# Fitting a minibinder to a Vibrio ATP synthase delta subunit

How does a small protein grip a helical surface that mixes oily and aromatic side chains with acids, bases and amides? Covering the nonpolar groups releases water, but any polar group buried along the way needs a new partner. Our target, ATP synthase subunit delta 2 from Vibrio, poses this problem to a helical binder of 71 residues.

Target sequence, possibly one domain of the protein: MSELTVVAQPYAKAAFDYARDVECLDDWQQMFAITQVVLEQPNTLLVLNDLDEDGSEQPLLDLILHAGGEWLNKNFENFLRIMEENKRLKALSEVNVQFQEMKADYERTMTVTVRVSEPLDEEQMARLKQALTEKYGKAITLETQLDPSLVGGVVITAGQTVYDGSVLTNLSRLATNLHV

Starting binder: HMSIFEYLIEELKEKYKKRKKHKDDDDDKEELLKLLIELIKEILKSKDEDKEEVQEIIAELIKLYIEVADD

All structures and binding effects here are computed, not measured, and may be mistaken. Mutations are always in the binder, and each mutant is built from and compared with the working design, the best so far.

## 1. Q55Y, E56R and A59S

Can Q55Y, E56R and A59S be regarded as beneficial for engaging the target?

Result: No, they are predicted to be very detrimental.

On binder helix 3, Q55 rests against target Q9 and P10, A59 meets target P10 and K13, and E56 has no steady partner. The mutant cannot be placed reliably. Tyrosine's bulk or serine's polarity may suit the proline surface poorly, but neither is tested alone.

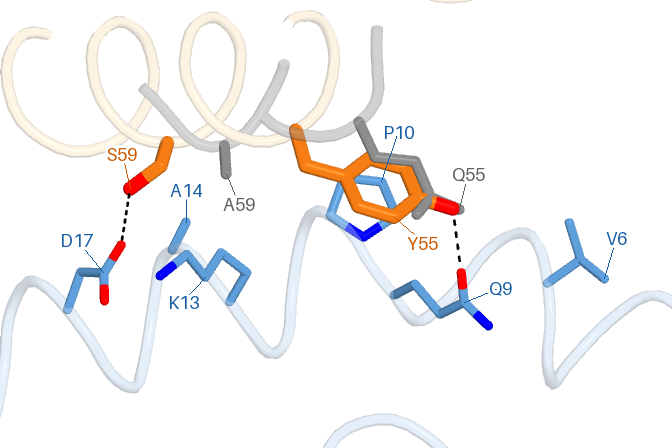
Q55Y and A59S near target Q9, P10 and K13, with old side chains gray, new ones orange and target residues blue. Dashes in these pictures mark polar contacts in a single prediction; only those that persist from model to model count as bonds in the text.

## 2. E49S, E56P and Y65W

How is binding affected by E49S, E56P and Y65W?

Result: Negatively, according to the prediction.

The binder's loop residue E49 touches target V7 and forms a salt bridge with target R88, while its Y65 lies against target I82. No dependable arrangement emerges for the mutant. Serine removes a charge, proline may disrupt helix 3 and tryptophan needs more room, so any could contribute.

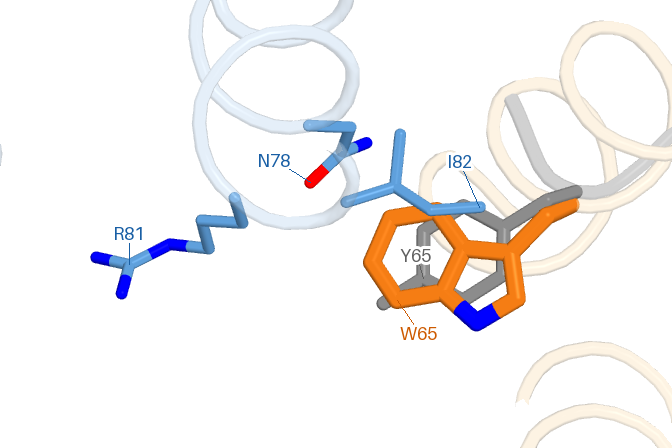
Y65W, overlaid on the earlier pose, near target N78, R81 and I82.

## 3. L44K, I62M and D70E

Does the L44K, I62M, D70E mutant represent an improvement in binding?

Result: No, a large predicted regression.

Binder I62 sits centrally, among target P10, Y11, A14, F79 and I82. Binder L44, on helix 2, touches target N86, and binder D70 hydrogen-bonds to target N75. The mutant's position is uncertain. Lysine might be repelled by target R88, or the longer methionine and glutamate might fit badly.

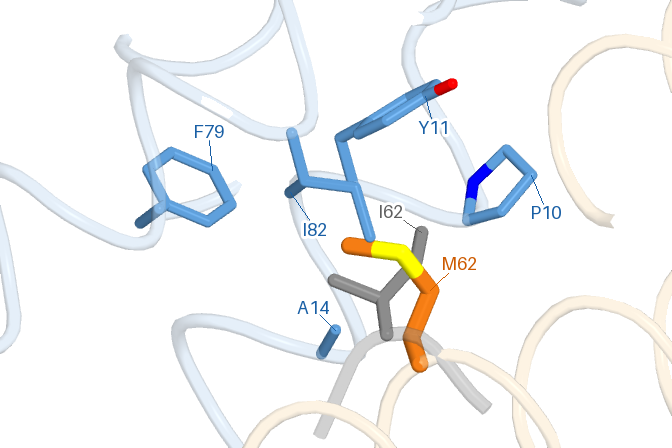
I62M, overlaid on the earlier pose, among target P10, Y11, A14, F79 and I82.

## 4. Q55D and I58T

Should we expect Q55D and I58T to leave binding intact, or change it?

Result: Change it, for the better, in the model.

Both smaller side chains still touch target P10, though position 55 leaves target Q9. Binder K51 now reaches target V6, while binder E49 loses target V7 and R88, and binder I62 loses target P10. Shorter residues may let helix 3 settle differently, although the credit cannot be divided. This becomes the working design.

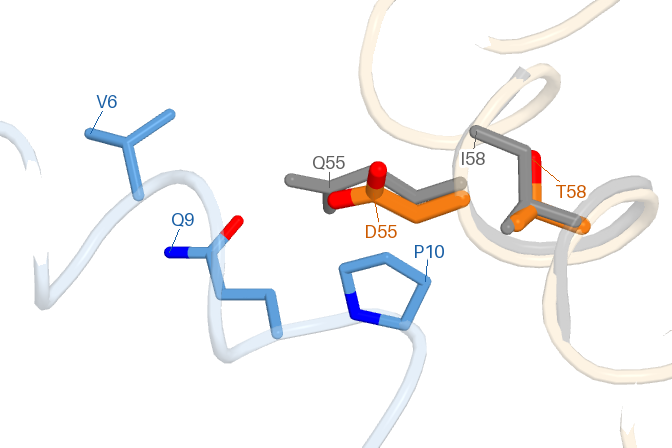
Q55D and I58T beside target V6, Q9 and P10.

## 5. I37Y, T58W and D70Q

True or false: I37Y, T58W and D70Q would cost the binder some binding.

Result: True, much of it is predicted to be lost.

Binder I37 lies against target E85, T58 against target P10 and D70 against target N75. The model finds no convincing placement for the mutant. Large aromatics may crowd the interface, and glutamine could alter the hydrogen bond at its end.

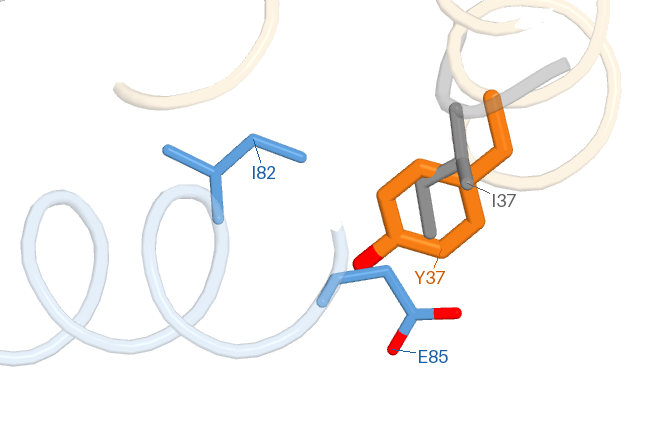
I37Y, overlaid on the earlier pose, near target I82 and E85.

## 6. A59V and E67Q

What is the verdict on A59V and E67Q?

Result: Strongly unfavourable, with far weaker predicted binding.

Binder A59 now nestles among target P10, K13 and A14, and binder E67 leans on target Y18. The mutant's contacts cannot be trusted. Glutamine preserves glutamate's shape, so the suspicion, unproven, is that branched valine overfills a space suited to alanine.

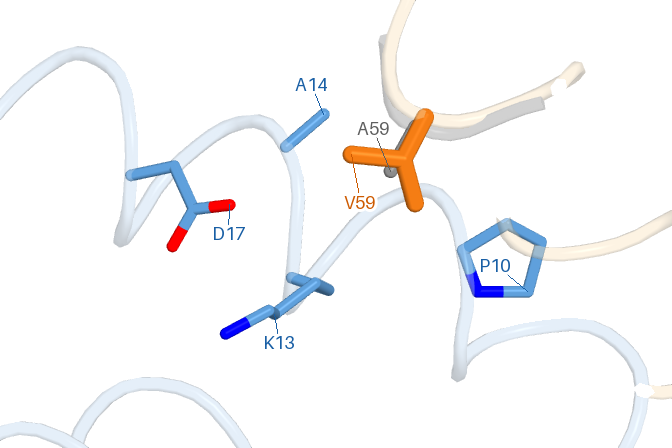
A59V near target P10, K13, A14 and D17.

## 7. L36I and L44E

Can L36I and L44E be considered beneficial for engaging the target?

Result: Yes, they are predicted to be beneficial.

Where binder L44 touches target N86, glutamate instead hydrogen-bonds to target Y11 and forms a salt bridge with target R88. Binder I62 regains target P10, while binder K41 loses a salt bridge to target E85. Position 36 has no steady contact either way, so the carboxylate is the likelier cause. Both mutations join the working design.

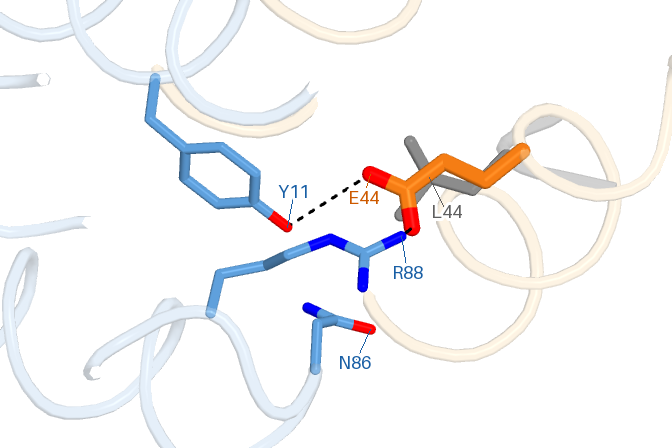
L44E beside target Y11, N86 and R88.

## 8. I40V and E53A

How is binding affected by I40V and E53A?

Result: It isn't, really, in the prediction.

Shortening binder residue 40 trades target I82 for target N86, and position 53 stays off the interface. Binder E44 adds packing against target Y11, but binder K51 loses a hydrogen bond to target Q9, and binder E67 approaches the like-charged target D21. These shifts may cancel. The working design stands.

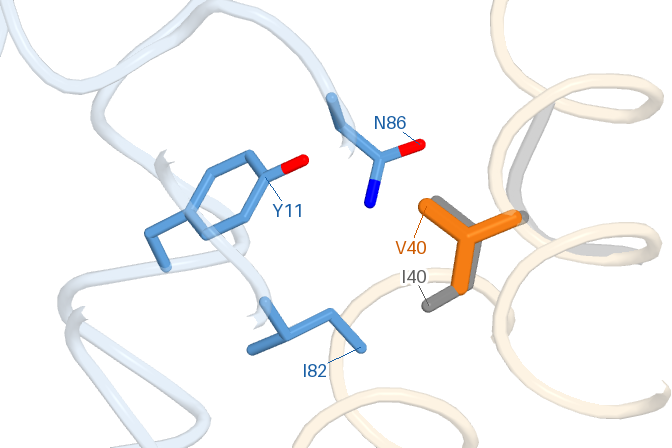
I40V near target Y11, I82 and N86.

## 9. Y7N, I37V and I62V

Does the Y7N, I37V, I62V mutant represent an improvement?

Result: No; predicted binding is about the same.

Binder V62 gives up target P10 but keeps target Y11, A14 and F79. Binder V37 retains target E85 and adds I82, while position 7, on helix 1, has no steady contact. Valine apparently preserves enough nonpolar surface at the contacting positions, but the mutant is not adopted.

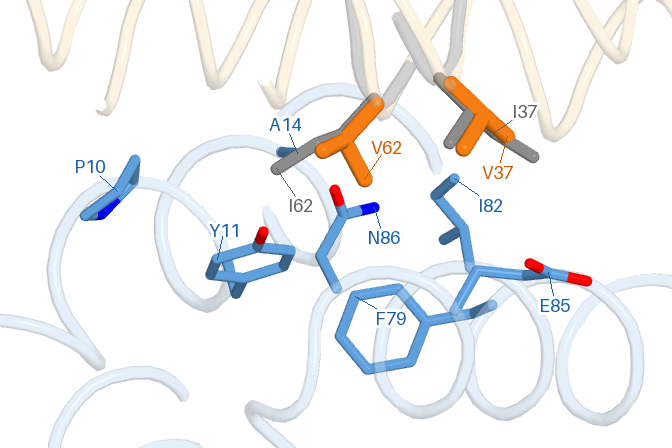
I62V and I37V near target Y11, A14, F79, I82 and E85.

## 10. K20V and E67K

Should we expect K20V and E67K to leave binding intact, or change it?

Result: Leave it essentially intact, as computed.

Binder position 20 makes no lasting contact. Position 67 stays against target Y18 despite the charge reversal, suggesting that the long side chain matters more than its charge. Binder D70 loses its hydrogen bond to target N75, and binder I62 loses target P10, without evident cost. The working design is kept.

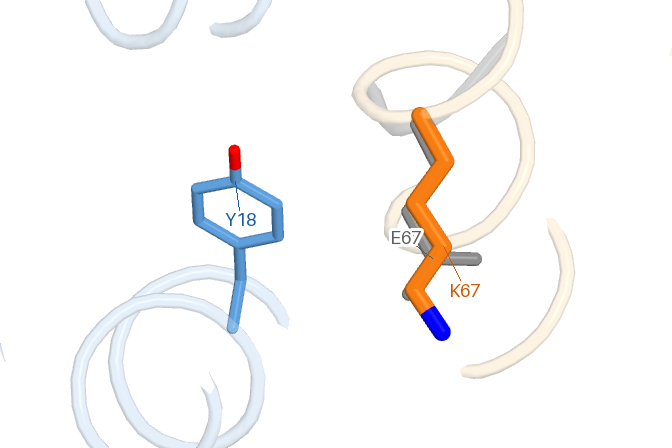
E67K beside target Y18.

## 11. I40V and E44A

True or false: I40V and E44A would cost the binder some binding.

Result: True, binding is predicted to weaken.

Binder V40 again swaps target I82 for N86, while alanine at 44 loses the hydrogen bond to target Y11 and the salt bridge to target R88. Since I40V is tolerated in mutant 8, the missing carboxylate probably explains the decline.

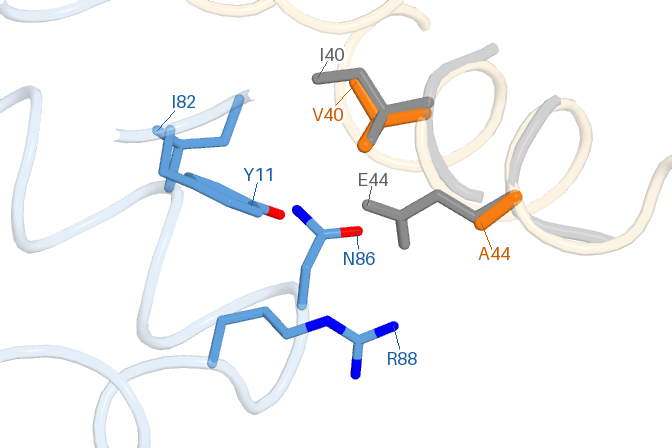
I40V and E44A near target Y11, I82, N86 and R88.

## 12. I66A and E67I

What is the verdict on I66A and E67I?

Result: Unfavourable, with a steep fall in predicted binding.

Binder I66 covers target Y18, N75 and F79, with binder E67 also on that tyrosine. The mutant has no reliable docked structure. Alanine probably leaves the aromatic rings poorly covered, though the branched isoleucine next door may share the blame.

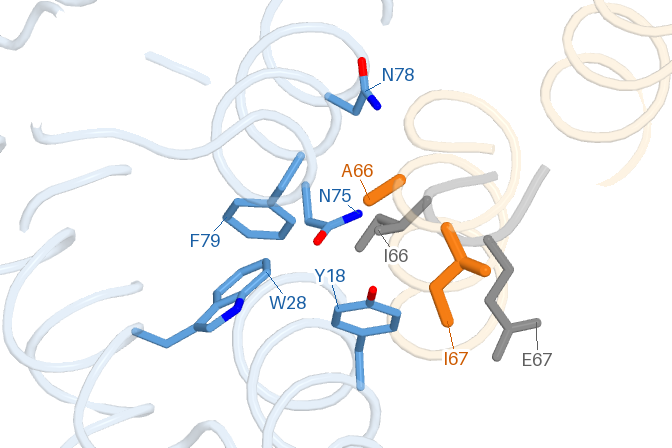
I66A and E67I, overlaid on the earlier pose, near target Y18, N75 and F79.

## 13. I40S and K41Y

Can I40S and K41Y be regarded as beneficial?

Result: No, the model finds them detrimental.

Binder S40 hydrogen-bonds to target N86 but abandons target I82. Binder K41 only grazes target E85 and N86, and tyrosine finds no steady partner. The bond from binder K51 to target Q9 also goes. A new hydrogen bond may be poor payment for lost nonpolar surface, though the tyrosine's effect is not separated.

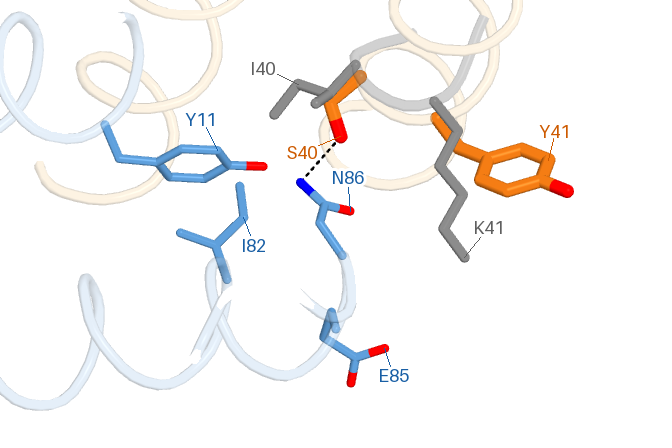
I40S and K41Y near target I82, E85 and N86.

## 14. K51D and E56S

How is binding affected by K51D and E56S?

Result: Hardly at all, by prediction.

Aspartate at binder position 51 loses lysine's hydrogen bond to target Q9, and position 56 merely brushes target K13 before and after. That bond seems dispensable, perhaps because water can replace it. The working design remains.

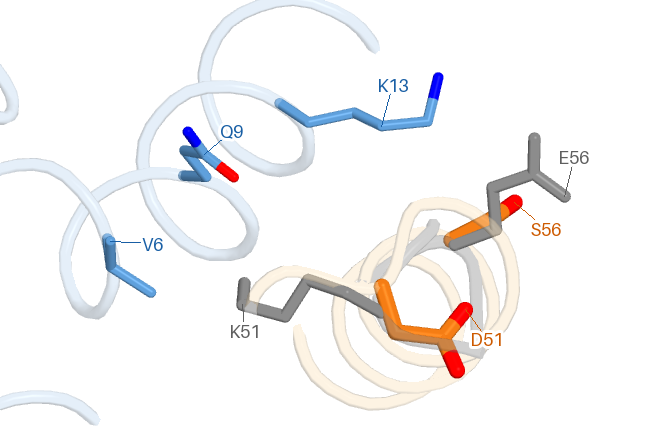
K51D and E56S near target V6, Q9 and K13.

## 15. I40L and K63M

Does the I40L, K63M mutant represent an improvement?

Result: No, a predicted regression.

Leucine at binder position 40 keeps target I82. Binder K63 lies along target D17 and Y18 and forms a salt bridge with target D21. Methionine preserves the packing on the first two and adds target A14, but cannot pair with an acid. The lost charge is the likelier cause.

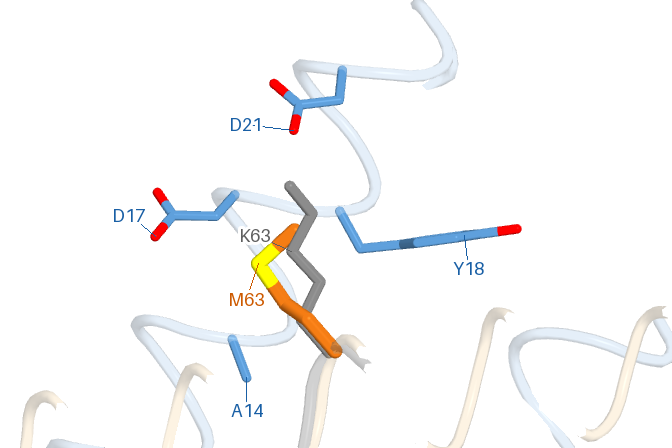
K63M near target A14, D17, Y18 and D21.

## 16. K41T and K63A

Should we expect K41T and K63A to leave binding intact, or change it?

Result: Change it, much for the worse, in the prediction.

Binder position 41 remains marginal. Alanine at 63 only skims target A14, losing both the salt bridge and lysine's packing, and binder E67 slips off target Y18. The larger drop than with methionine suggests that length matters alongside charge, although the accompanying mutations differ.

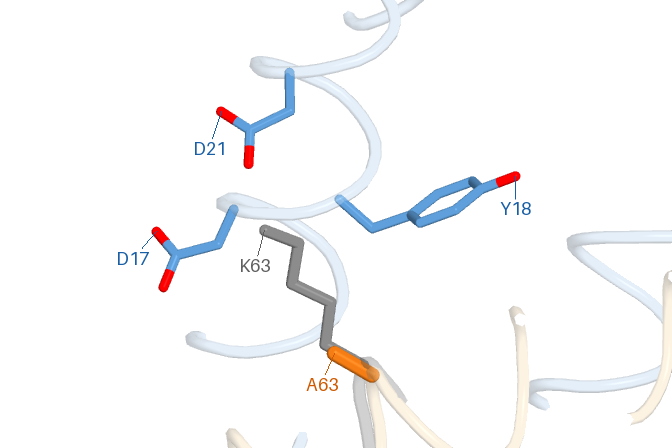
K63A near target D17, Y18 and D21.

## 17. K63N and Y65Q

True or false: K63N and Y65Q would cost the binder some binding.

Result: True, and the predicted loss is large.

Asparagine lacks the reach and charge that binder K63 offers target D21. Glutamine removes the ring that binder Y65 lays against target N78 and I82. The mutant cannot be positioned with confidence, and either change could be responsible.

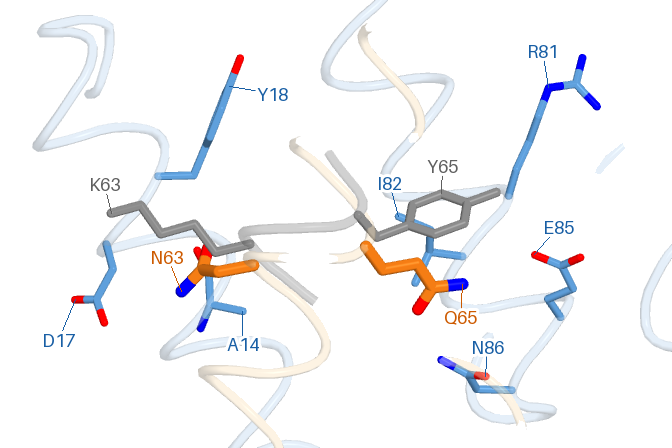
K63N and Y65Q near target D17, Y18, R81 and I82.

## 18. I9V, R19L and I62V

What is the verdict on I9V, R19L and I62V?

Result: Favourable: predicted binding improves.

Binder V62 keeps target Y11, A14 and F79 while releasing P10, and binder I40 gains target N86. Positions 9 and 19, on helix 1, make no steady target contact. Similar shifts accompany I62V in mutant 9 without benefit, so the contacts do not explain the gain. All three mutations are carried forward.

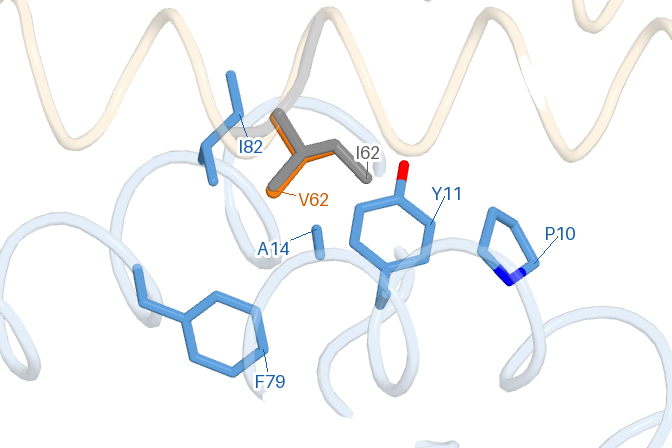
I62V among target P10, Y11, A14, F79 and I82.

## What the target asks of a binder

Mutant 18 is the best design, with a confidently modelled interface and far better predicted binding than the start. It carries I9V, R19L, L36I, L44E, Q55D, I58T and I62V.

Final binder: HMSIFEYLVEELKEKYKKLKKHKDDDDDKEELLKLIIELIKEIEKSKDEDKEEVDEITAELVKLYIEVADD

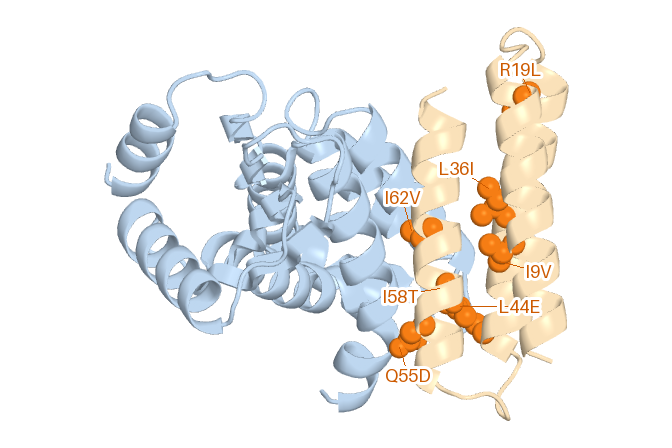
The final complex, with the target pale blue, the binder pale orange and side chains that differ from the start as orange spheres.

The predictions favour a nonpolar centre on binder helix 3: valine or isoleucine at 62 against target Y11, A14 and F79, and isoleucine at 66 against target Y18 and F79. Binder Y65 and branched nonpolar residues at 37 and 40 cover the area around target I82. Near target P10, compact side chains fare best, namely binder D55, T58 and A59.

Matched charges flank this centre. Glutamate at binder position 44 pairs with target Y11 and R88, and lysine at 63 supplies both the length to lie along target Y18 and the charge to meet target D21. The charges at binder positions 51 and 67 appear negotiable.

Although these lessons come from combined mutations, the predictions advise against bulk near target P10, proline within helix 3, small replacements for binder I66 or K63, serine at 40, and removing either flanking charge.